Designing a minibinder against a general stress protein from Bacteroidota

Target sequence: MGFFDQLFGKQGGEEQQAALPWQPLRSLNDLEAALAQSENEKIVLFKHSTRCSISSMAKKRLERSWDYAEGQGPKMYFLDLIAYREISNAIAEELGVMHQSPQLIVVQNGQALMDCSHSDIRWEELQAVL

Starting binder sequence: QPRLRLERFVAVGNFSRAHFRVTGDGIPDDAYLVAVARRVNDRGDYEFRLRYRNQRGVDGRLSLVARNIDEESRAALSERLSREALPRLLAQ

Backbone model:
């Protein structure tokens, strides 16, 4: 199926599912750039604890549910909470969202549209806001 | 008199985003201003969307057009924002 996409371009009816394209946040400038991108489109921030099974399961649920074709879907950013506490604090401050772990936040125009945490991180709720 | 201190600045596509710390008498230590700028025309005019926030739940917003902003005028931009916009945001 991808063969015909290359011949005819990405028009209409043949969309290929791809792995969820996480973009890591590794600096305050990365966060500001993500928030700036939210001026163009809704984006998603995912705060992830790499040593927590609840957080890892939430991440896997999102990855399994991801059904966008390559190059489609919102930009998905993840934050390693163990490595980057400063960025976690900045997210809470700039978006006015109390920190939770794990936590998913949908952002548009630099503002949180919704946040959810722990077992409330669900694909259906994310899709309702996108 | 409130003051702005630039902490971070990025540009992504048609948008520039600057994060300022806000200080002054009666201003909480965590107060900040975000300015998002988009170029409006070829004459160097920019539309700004401004958002002031602090931990006490104040959330002021303002849009304005700033004319003749050049790339070398960062301090002048901060002064114009402090003079023209910040009092309006704090009054909300």
């Amino acid at each position: 199926m991808g063969f015909f996409d290359q011949l005819f371009g990405k028009q209409g009816g043949e969309e290929q599912q791809a792995a969820l394209p996480w973009q890591p946040l590794r600096s305050l400038n990365d966060l500001e750039a993500a928030l700036a991108q939210s001026e163009n489109e809704k984006i998603v921030l995912f705060k992830h604890s790499t040593r927590c099974s609840i957080s890892s399961m939430a991440k896997k649920r999102l990855e399994r549910s991801w059904d966008y074709a390559e190059g489609q879907g919102p930009k998905m950013y993840f934050l390693d909470l163990i490595a980057y506490r400063e960025i976690s604090n900045a997210i809470a401050e700039e978006l006015g969202v109390m920190h939770q772990s794990p936590q998913l936040i949908v952002v548009q125009n630099g503002q949180a549209l919704m946040d959810c945490s722990h077992s409330d991180i669900r694909w259906e709720e994310l899709q309702a806001v996108l | 008199q409130p003051r702005l201190r630039l902490e971070r600045f990025v540009a992504v596509g048609n948008f520039s985003r600057a994060h300022f710390r806000v200080t002054g008498d009666g201003i909480p230590d965590d107060a900040y201003l975000v300015a998002v700028a988009r170029r409006v025309n070829d004459r160097g005019d920019y539309e700004f969307r401004l958002r002031y926030r602090n931990q006490r739940g104040v959330d002021g917003r303002l849009s304005l057009v700033a004319r003749n902003i050049d790339e070398e005028s960062r301090a002048a931009l901060s002064e114009r924002l402090s003079r023209e916009a910040l009092p309006r945001l704090l009054a909300q």

All structures and binding effects described here are computed predictions, and none is an experimental result.

1. What does R8S/D30Q/R61P do to the starting binder? Predicted affinity decreases. Arg8, on the binder's first strand, lies against target Leu28 and forms salt bridges with target Glu32 and Glu94, while binder Asp30 and Arg61 only graze the surface. The variant has no reliable bound pose. Serine lacks arginine's reach and charge, a plausible cause, though proline may also disturb the fifth strand. The starting design remains the parent, the best design so far.

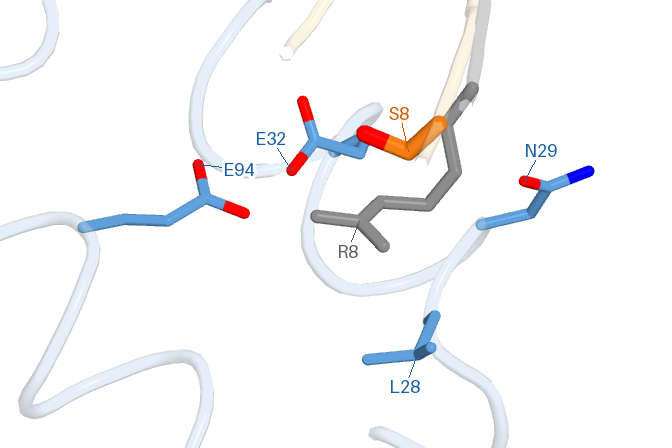
R8S overlaid on the parent's pose near target Leu28, Glu32 and Glu94, with the old side chain gray, the new one orange and target residues blue. These views use one predicted model apiece and draw its polar contacts as dashes; the text goes by what most predictions agree on, which may be fewer bonds.

2. How does R8P/R17E/R21Y/Y32W fare? It scores far below the parent and cannot be placed with confidence. Binder Arg8 and Arg17 each pair with target Glu32 and Glu94, so the mutations remove both positive charges and put a negative one at position 17, where repulsion is likely. Binder Tyr32, which hydrogen bonds to the backbone of target Glu93, changes too, whereas Arg21 has no lasting contact to lose.

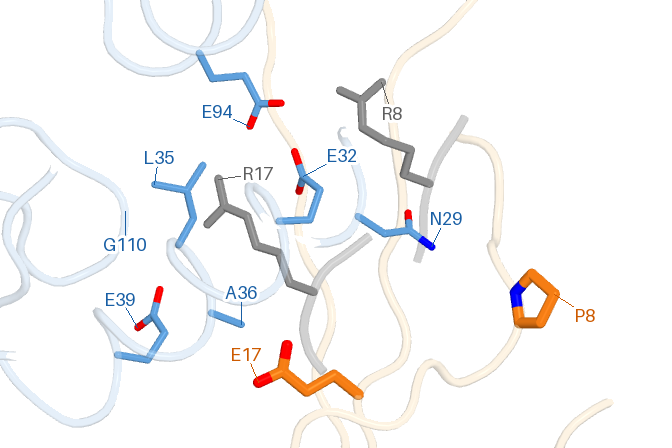
R17E and R8P overlaid on the parent's pose, with target Glu32, Leu35, Ala36 and Glu94.

3. What follows from F15Q/R21N/R49Y? Predicted affinity decreases sharply. In the parent, Phe15 on the second strand rests against target Glu39 and Asn40, and Arg49 on the fourth forms a salt bridge with that same glutamate. Glutamine offers less nonpolar surface and tyrosine no positive charge, so the hold on this patch may weaken twice over, although the variant's placement is uncertain.

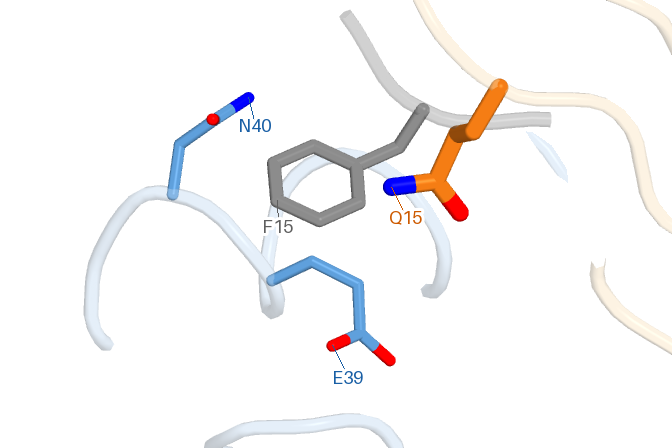
F15Q overlaid on the parent's pose beside target Glu39 and Asn40.

4. Where does V12I/R21K/R49Y/R53E stand? It is inferior by the score, with no dependable pose. Binder Val12 fits against Ala33, Ala36 and Gln37 on a target helix, and isoleucine adds bulk there. Tyr49 again gives up the charge pairing with target Glu39. Glu53 replaces an arginine that hydrogen bonds to the backbone of target Glu94, a donor role glutamate cannot fill. Any of these could contribute.

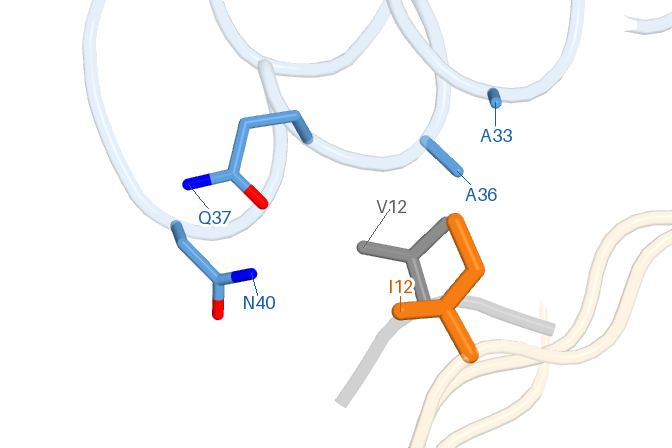
V12I overlaid on the parent's pose, with target Ala33, Ala36 and Gln37.

5. What is the effect of R17K/R49E/R53E? The variant scores below the parent, and its position on the target is unresolved. Lysine keeps the charge of binder Arg17 but lacks the forked tip suited to bridging target Glu32 and Glu94. The other mutations put acids where arginines meet target Glu39 and Glu94. Repulsion is a reasonable inference, so lysine itself cannot be judged here.

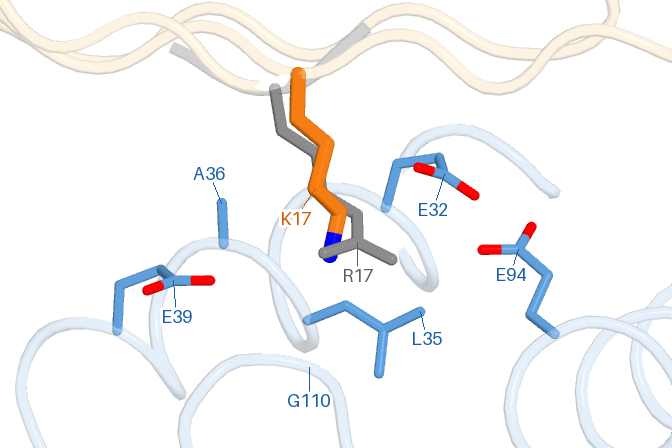
R17K overlaid on the parent's pose among target Glu32, Leu35, Ala36 and Glu94.

6. What happens with N14D? Predicted affinity increases, and this variant becomes the parent. Position 14 sits in the loop between the binder's first two strands, and neither asparagine nor aspartate makes steady contact with the target. The contacts do not explain the gain. Aspartate often suits tight turns and might steady this one, but that is conjecture.

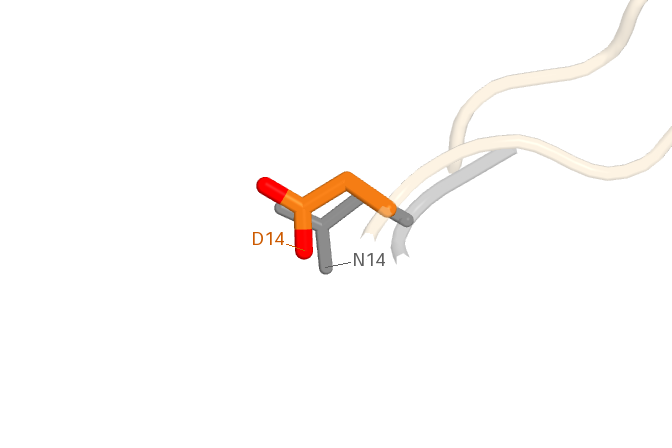
N14D in the binder, with no target residue near enough to draw.

7. How does V10H/G13L/R17H/Q55N compare? It is far inferior by the score and yields no trustworthy pose. Binder Val10 sits against target Glu32 and Ala33, where histidine is larger and more polar. At position 17, a short and mostly neutral histidine is unlikely to preserve arginine's two salt bridges. Binder Gly13 and Gln55 only brush the target, though replacing a loop glycine could strain the backbone.

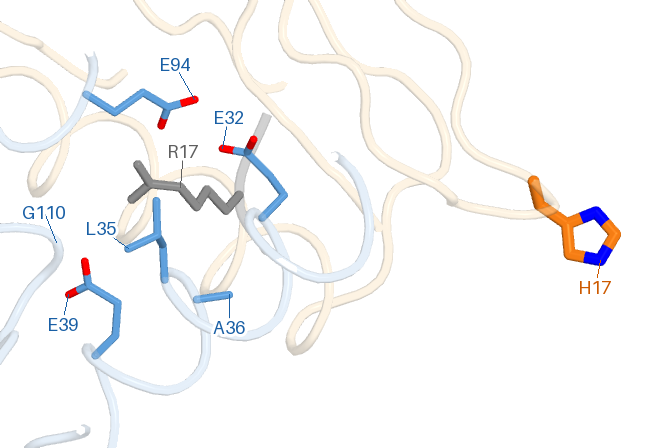
R17H overlaid on the parent's pose near target Glu32, Leu35, Ala36 and Glu94.

8. What does V12F bring? Predicted affinity decreases steeply, and here a single mutation is responsible. Binder Val12 nestles against target Ala33, Ala36 and Gln37, a helix surface whose small alanines allow a close approach. No convincing pose emerges with phenylalanine. The likely reading is that its ring is too large for the space and holds the binder's strand away from the helix.

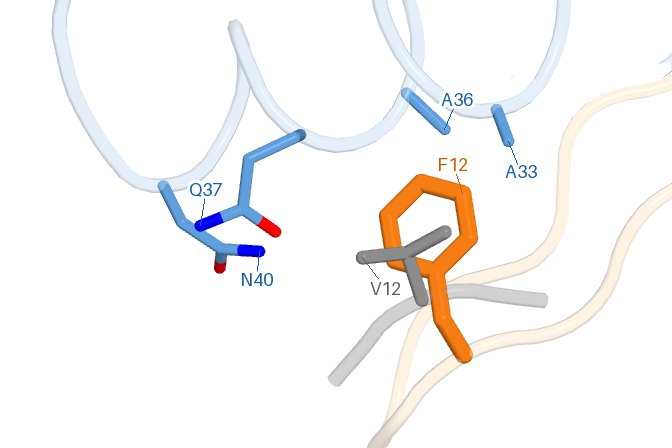
V12F overlaid on the parent's pose beside target Ala33, Ala36 and Gln37.

9. How does H19R/Q55A/D59L turn out? It scores below the parent. On the binder's second strand, His19 hydrogen bonds to target Glu94, whereas Arg19 forms salt bridges with both Glu93 and Glu94, apparently a good match. Binder position 55 skims target Glu93 before and after, and position 59 has no steady contact in either form. These contacts do not account for the loss.

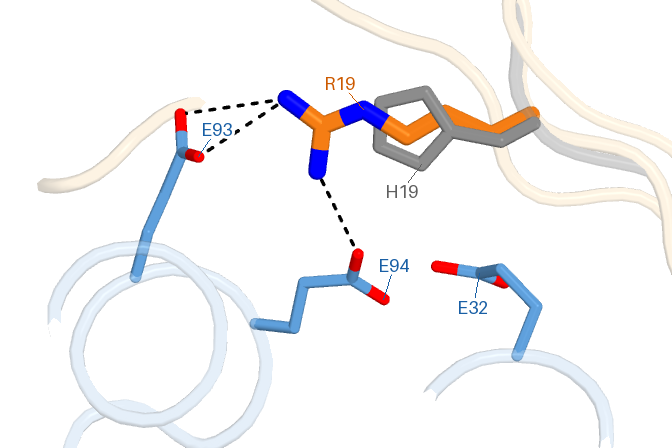
H19R with target Glu32, Glu93 and Glu94.

10. What comes of L6A? Predicted affinity decreases greatly, and the binder no longer has a well-defined place on the target. Leu6 makes no sustained target contact, so no lost interaction explains this. It belongs to the strand carrying binder Arg8, Val10 and Val12, and its larger side chain may support the fold that presents them.

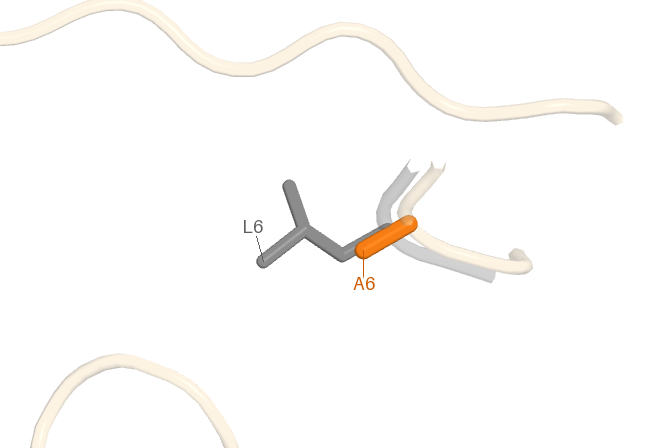
L6A overlaid on the parent's pose, with no target residue in drawing range.

11. What does P2A/D30R/R74E change? The variant is superior by the score, and all three mutations join N14D in the parent. In a binder loop, Asp30 hardly reaches target Glu93 and carries the same charge, while Arg30 forms a salt bridge with it. That is the most visible explanation, but it is not isolated from the mutations at loop position 2 and helix position 74, neither of which engages the target.

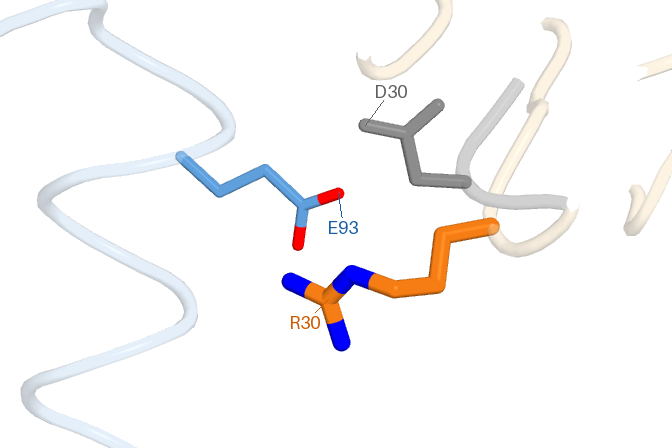
D30R beside target Glu93.

12. Where does F9M/F15D/R30F/V36W land? It scores well below the parent, without a credible pose. Phe30 cannot keep the new salt bridge to target Glu93. Binder Phe15 and Val36 both lean on target Glu39, so aspartate brings a like charge to that glutamate and tryptophan may crowd it. Binder Phe9 makes only glancing contact with target Asn29, and the shares of the loss cannot be separated.

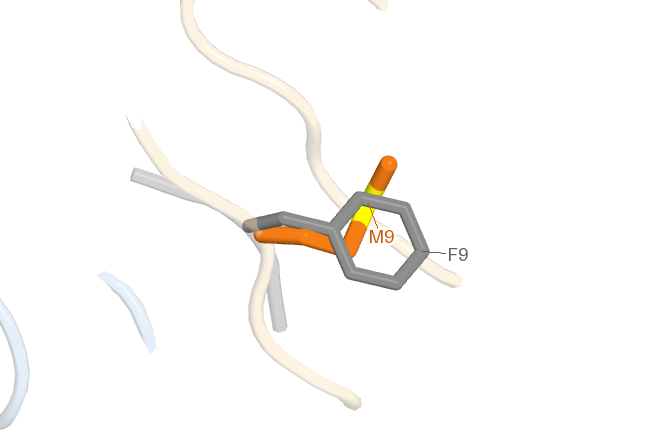
F9M overlaid on the parent's pose, with no target residue close enough to show.

13. What results from R8K/F15Y/R30Q/Y32L? Predicted affinity decreases markedly, and the bound arrangement is uncertain. Lys8 retains the charge but may not span target Glu32 and Glu94 as arginine does, and Tyr15 adds a hydroxyl to the ring beside target Glu39. Gln30 and Leu32 have side chains unable to supply, respectively, the salt bridge and the backbone hydrogen bond to target Glu93. Weakening both links may be costly.

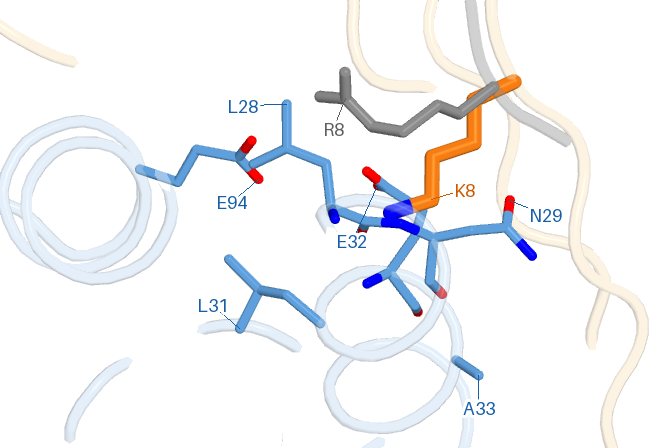
R8K overlaid on the parent's pose near target Leu28, Glu32 and Glu94.

14. How does R8I/V12Y/F15Y/R49N perform? By the score it is greatly inferior, and no pose can be trusted. Isoleucine and asparagine remove the binder charges that pair with target Glu32, Glu94 and Glu39. Tyr12 puts a ring where valine fits against target Ala33 and Ala36, echoing round 8. With these changes alongside it, the effect of Tyr15 remains unknown.

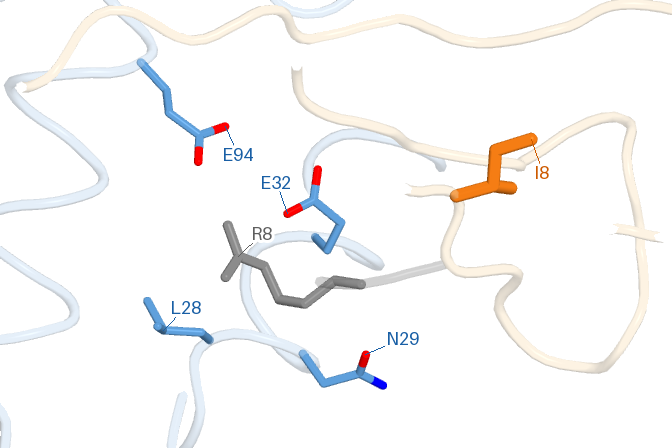
R8I overlaid on the parent's pose, with target Leu28, Asn29, Glu32 and Glu94.

15. What difference does S16V make? Predicted affinity decreases by a large margin. Neither serine nor valine at this second-strand position holds a target contact, but the neighbouring binder Arg17 stops packing against target Glu32. The branched valine may disturb the local structure of the sheet, although that one contact is a thin explanation for so large a drop.

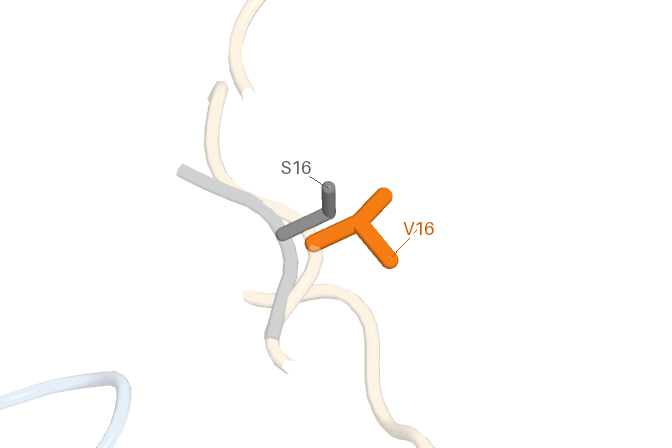
S16V in the binder, with no target residue near enough to appear.

16. What is the result of F15V/H19R/Y32R/Q55A? It scores above the parent, and all four mutations are carried forward. Val15 keeps contact with target Glu39 but leaves Asn40, while binder Arg38 gains hydrogen bonds to Asn40 and the Glu39 backbone, perhaps using the freed room. Arg19 turns histidine's hydrogen bond to target Glu94 into a salt bridge and also lies against Glu32, while binder Arg8 loses its bridge to Glu94. Arg32 keeps tyrosine's hydrogen bond to the target Glu93 backbone but not its packing, and position 55 stays out of contact. More positive charge plausibly suits this acidic surface, yet no mutation can be credited alone, and H19R and Q55A also appear in the round 9 loss.

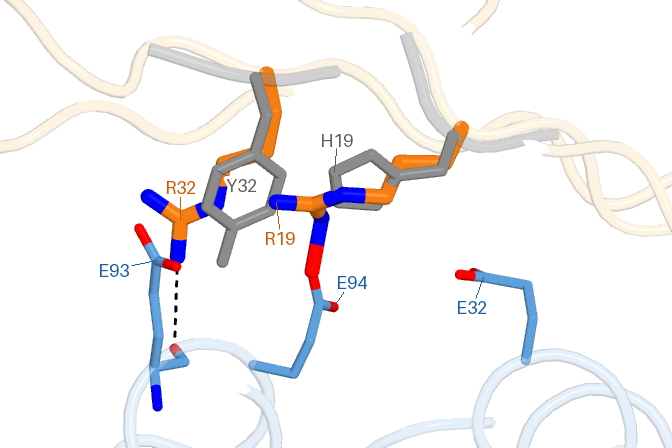
H19R and Y32R with target Glu32, Glu93 and Glu94.

17. How does S16V/D59L/L64I measure up? Predicted affinity decreases substantially. None of these strand positions steadily touches the target before or after. Binder Arg19 even gains a salt bridge to target Glu32, and binder Arg51 a hydrogen bond to the target Asn109 backbone, so the contacts leave the drop unexplained. S16V is the main suspect, given its solo result in round 15, though D59L also features in round 9.

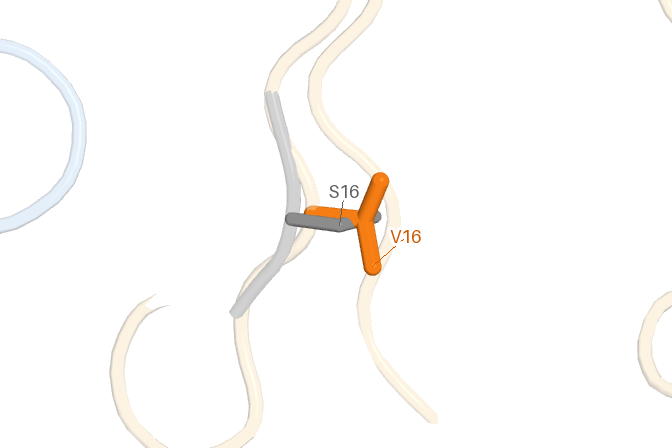
S16V, with no target residue within drawing distance.

18. What happens under R8F/R17A/R49M/R51M? The variant scores far below the parent and finds no convincing placement. Binder Arg8, Arg17 and Arg49 between them form salt bridges with target Glu32, Glu94 and Glu39, and binder Arg51 rests on target Gln111. All four replacements are nonpolar, which probably leaves those glutamates short of partners. Alanine also lacks the length to cover target Leu35 and Ala36 as Arg17 does.

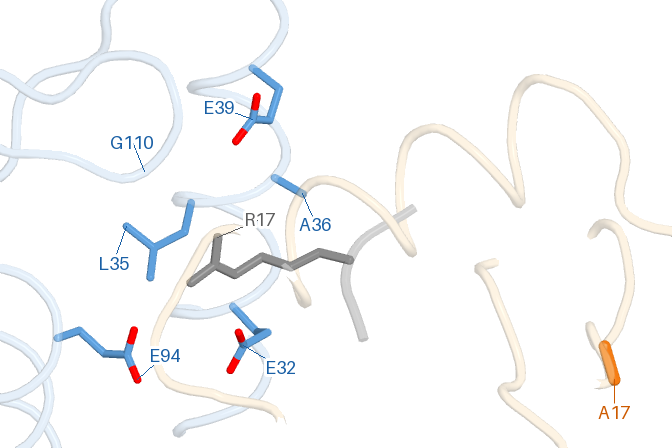
R17A overlaid on the parent's pose among target Glu32, Leu35, Ala36 and Glu94.

19. What does R53L do? It is inferior by the score. Arg53, on the binder's fourth strand, forms both a salt bridge with target Glu94 and a hydrogen bond to its backbone. Leucine can make neither and scarcely reaches the residue, and binder Val12 also loses contact with target Ala33. This single mutation suggests that position 53 needs a long, positively charged hydrogen bond donor.

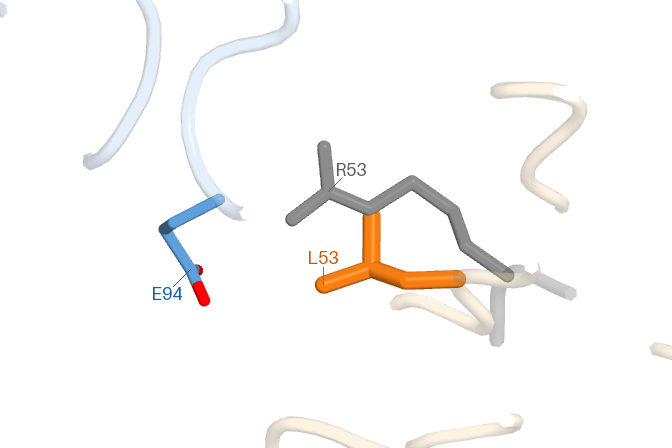
R53L beside target Glu94.

The best design overall comes from round 16 and carries P2A/N14D/F15V/H19R/D30R/Y32R/Q55A/R74E. It scores far above the starting binder, and its interface is predicted with confidence.

Final binder sequence: QARLRLERFVAVGDVSRARFRVTGDGIPDRARLVAVARRVNDRGDYEFRLRYRNARGVDGRLSLVARNIDEESEAALSERLSREALPRLLAQ

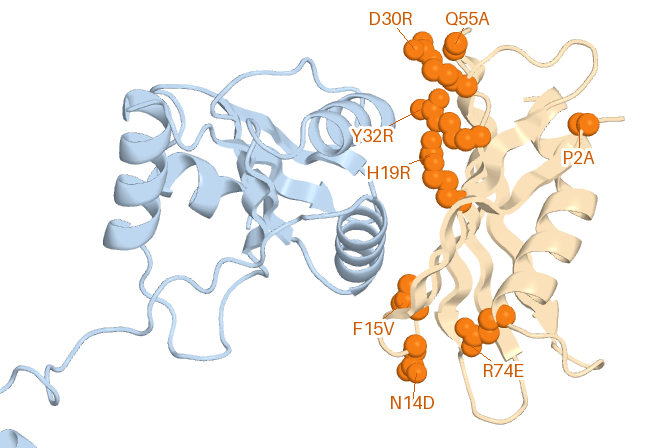
The whole final complex, with the target pale blue, the binder pale orange and side chains that differ from the start as orange spheres.

For this target, the predictions favor a sheet rich in arginines facing its glutamates. Binder Arg8 and Arg17 pair with target Glu32, Arg17, Arg19 and Arg53 with Glu94, Arg30 with Glu93, and Arg49 with Glu39. Hydrogen bonds extend the interface, from binder Arg32 to the target Glu93 backbone, Arg38 to Asn40 and the Glu39 backbone, and Arg61 to Gln111, which Arg51 also touches. Among these arginines, only Arg53 is tested alone.

The predictions also favor compact nonpolar side chains in between, with binder Val10 and Val12 against the target helix bearing Ala33 and Ala36, and Val15 and Val36 against target Glu39. They argue against an aromatic ring at binder position 12 and against trading the salt-bridging arginines for acidic or uncharged residues. Away from the contacts, they favor keeping binder Leu6, Asp14 and Ser16, each of which affects predicted affinity without steadily touching the target.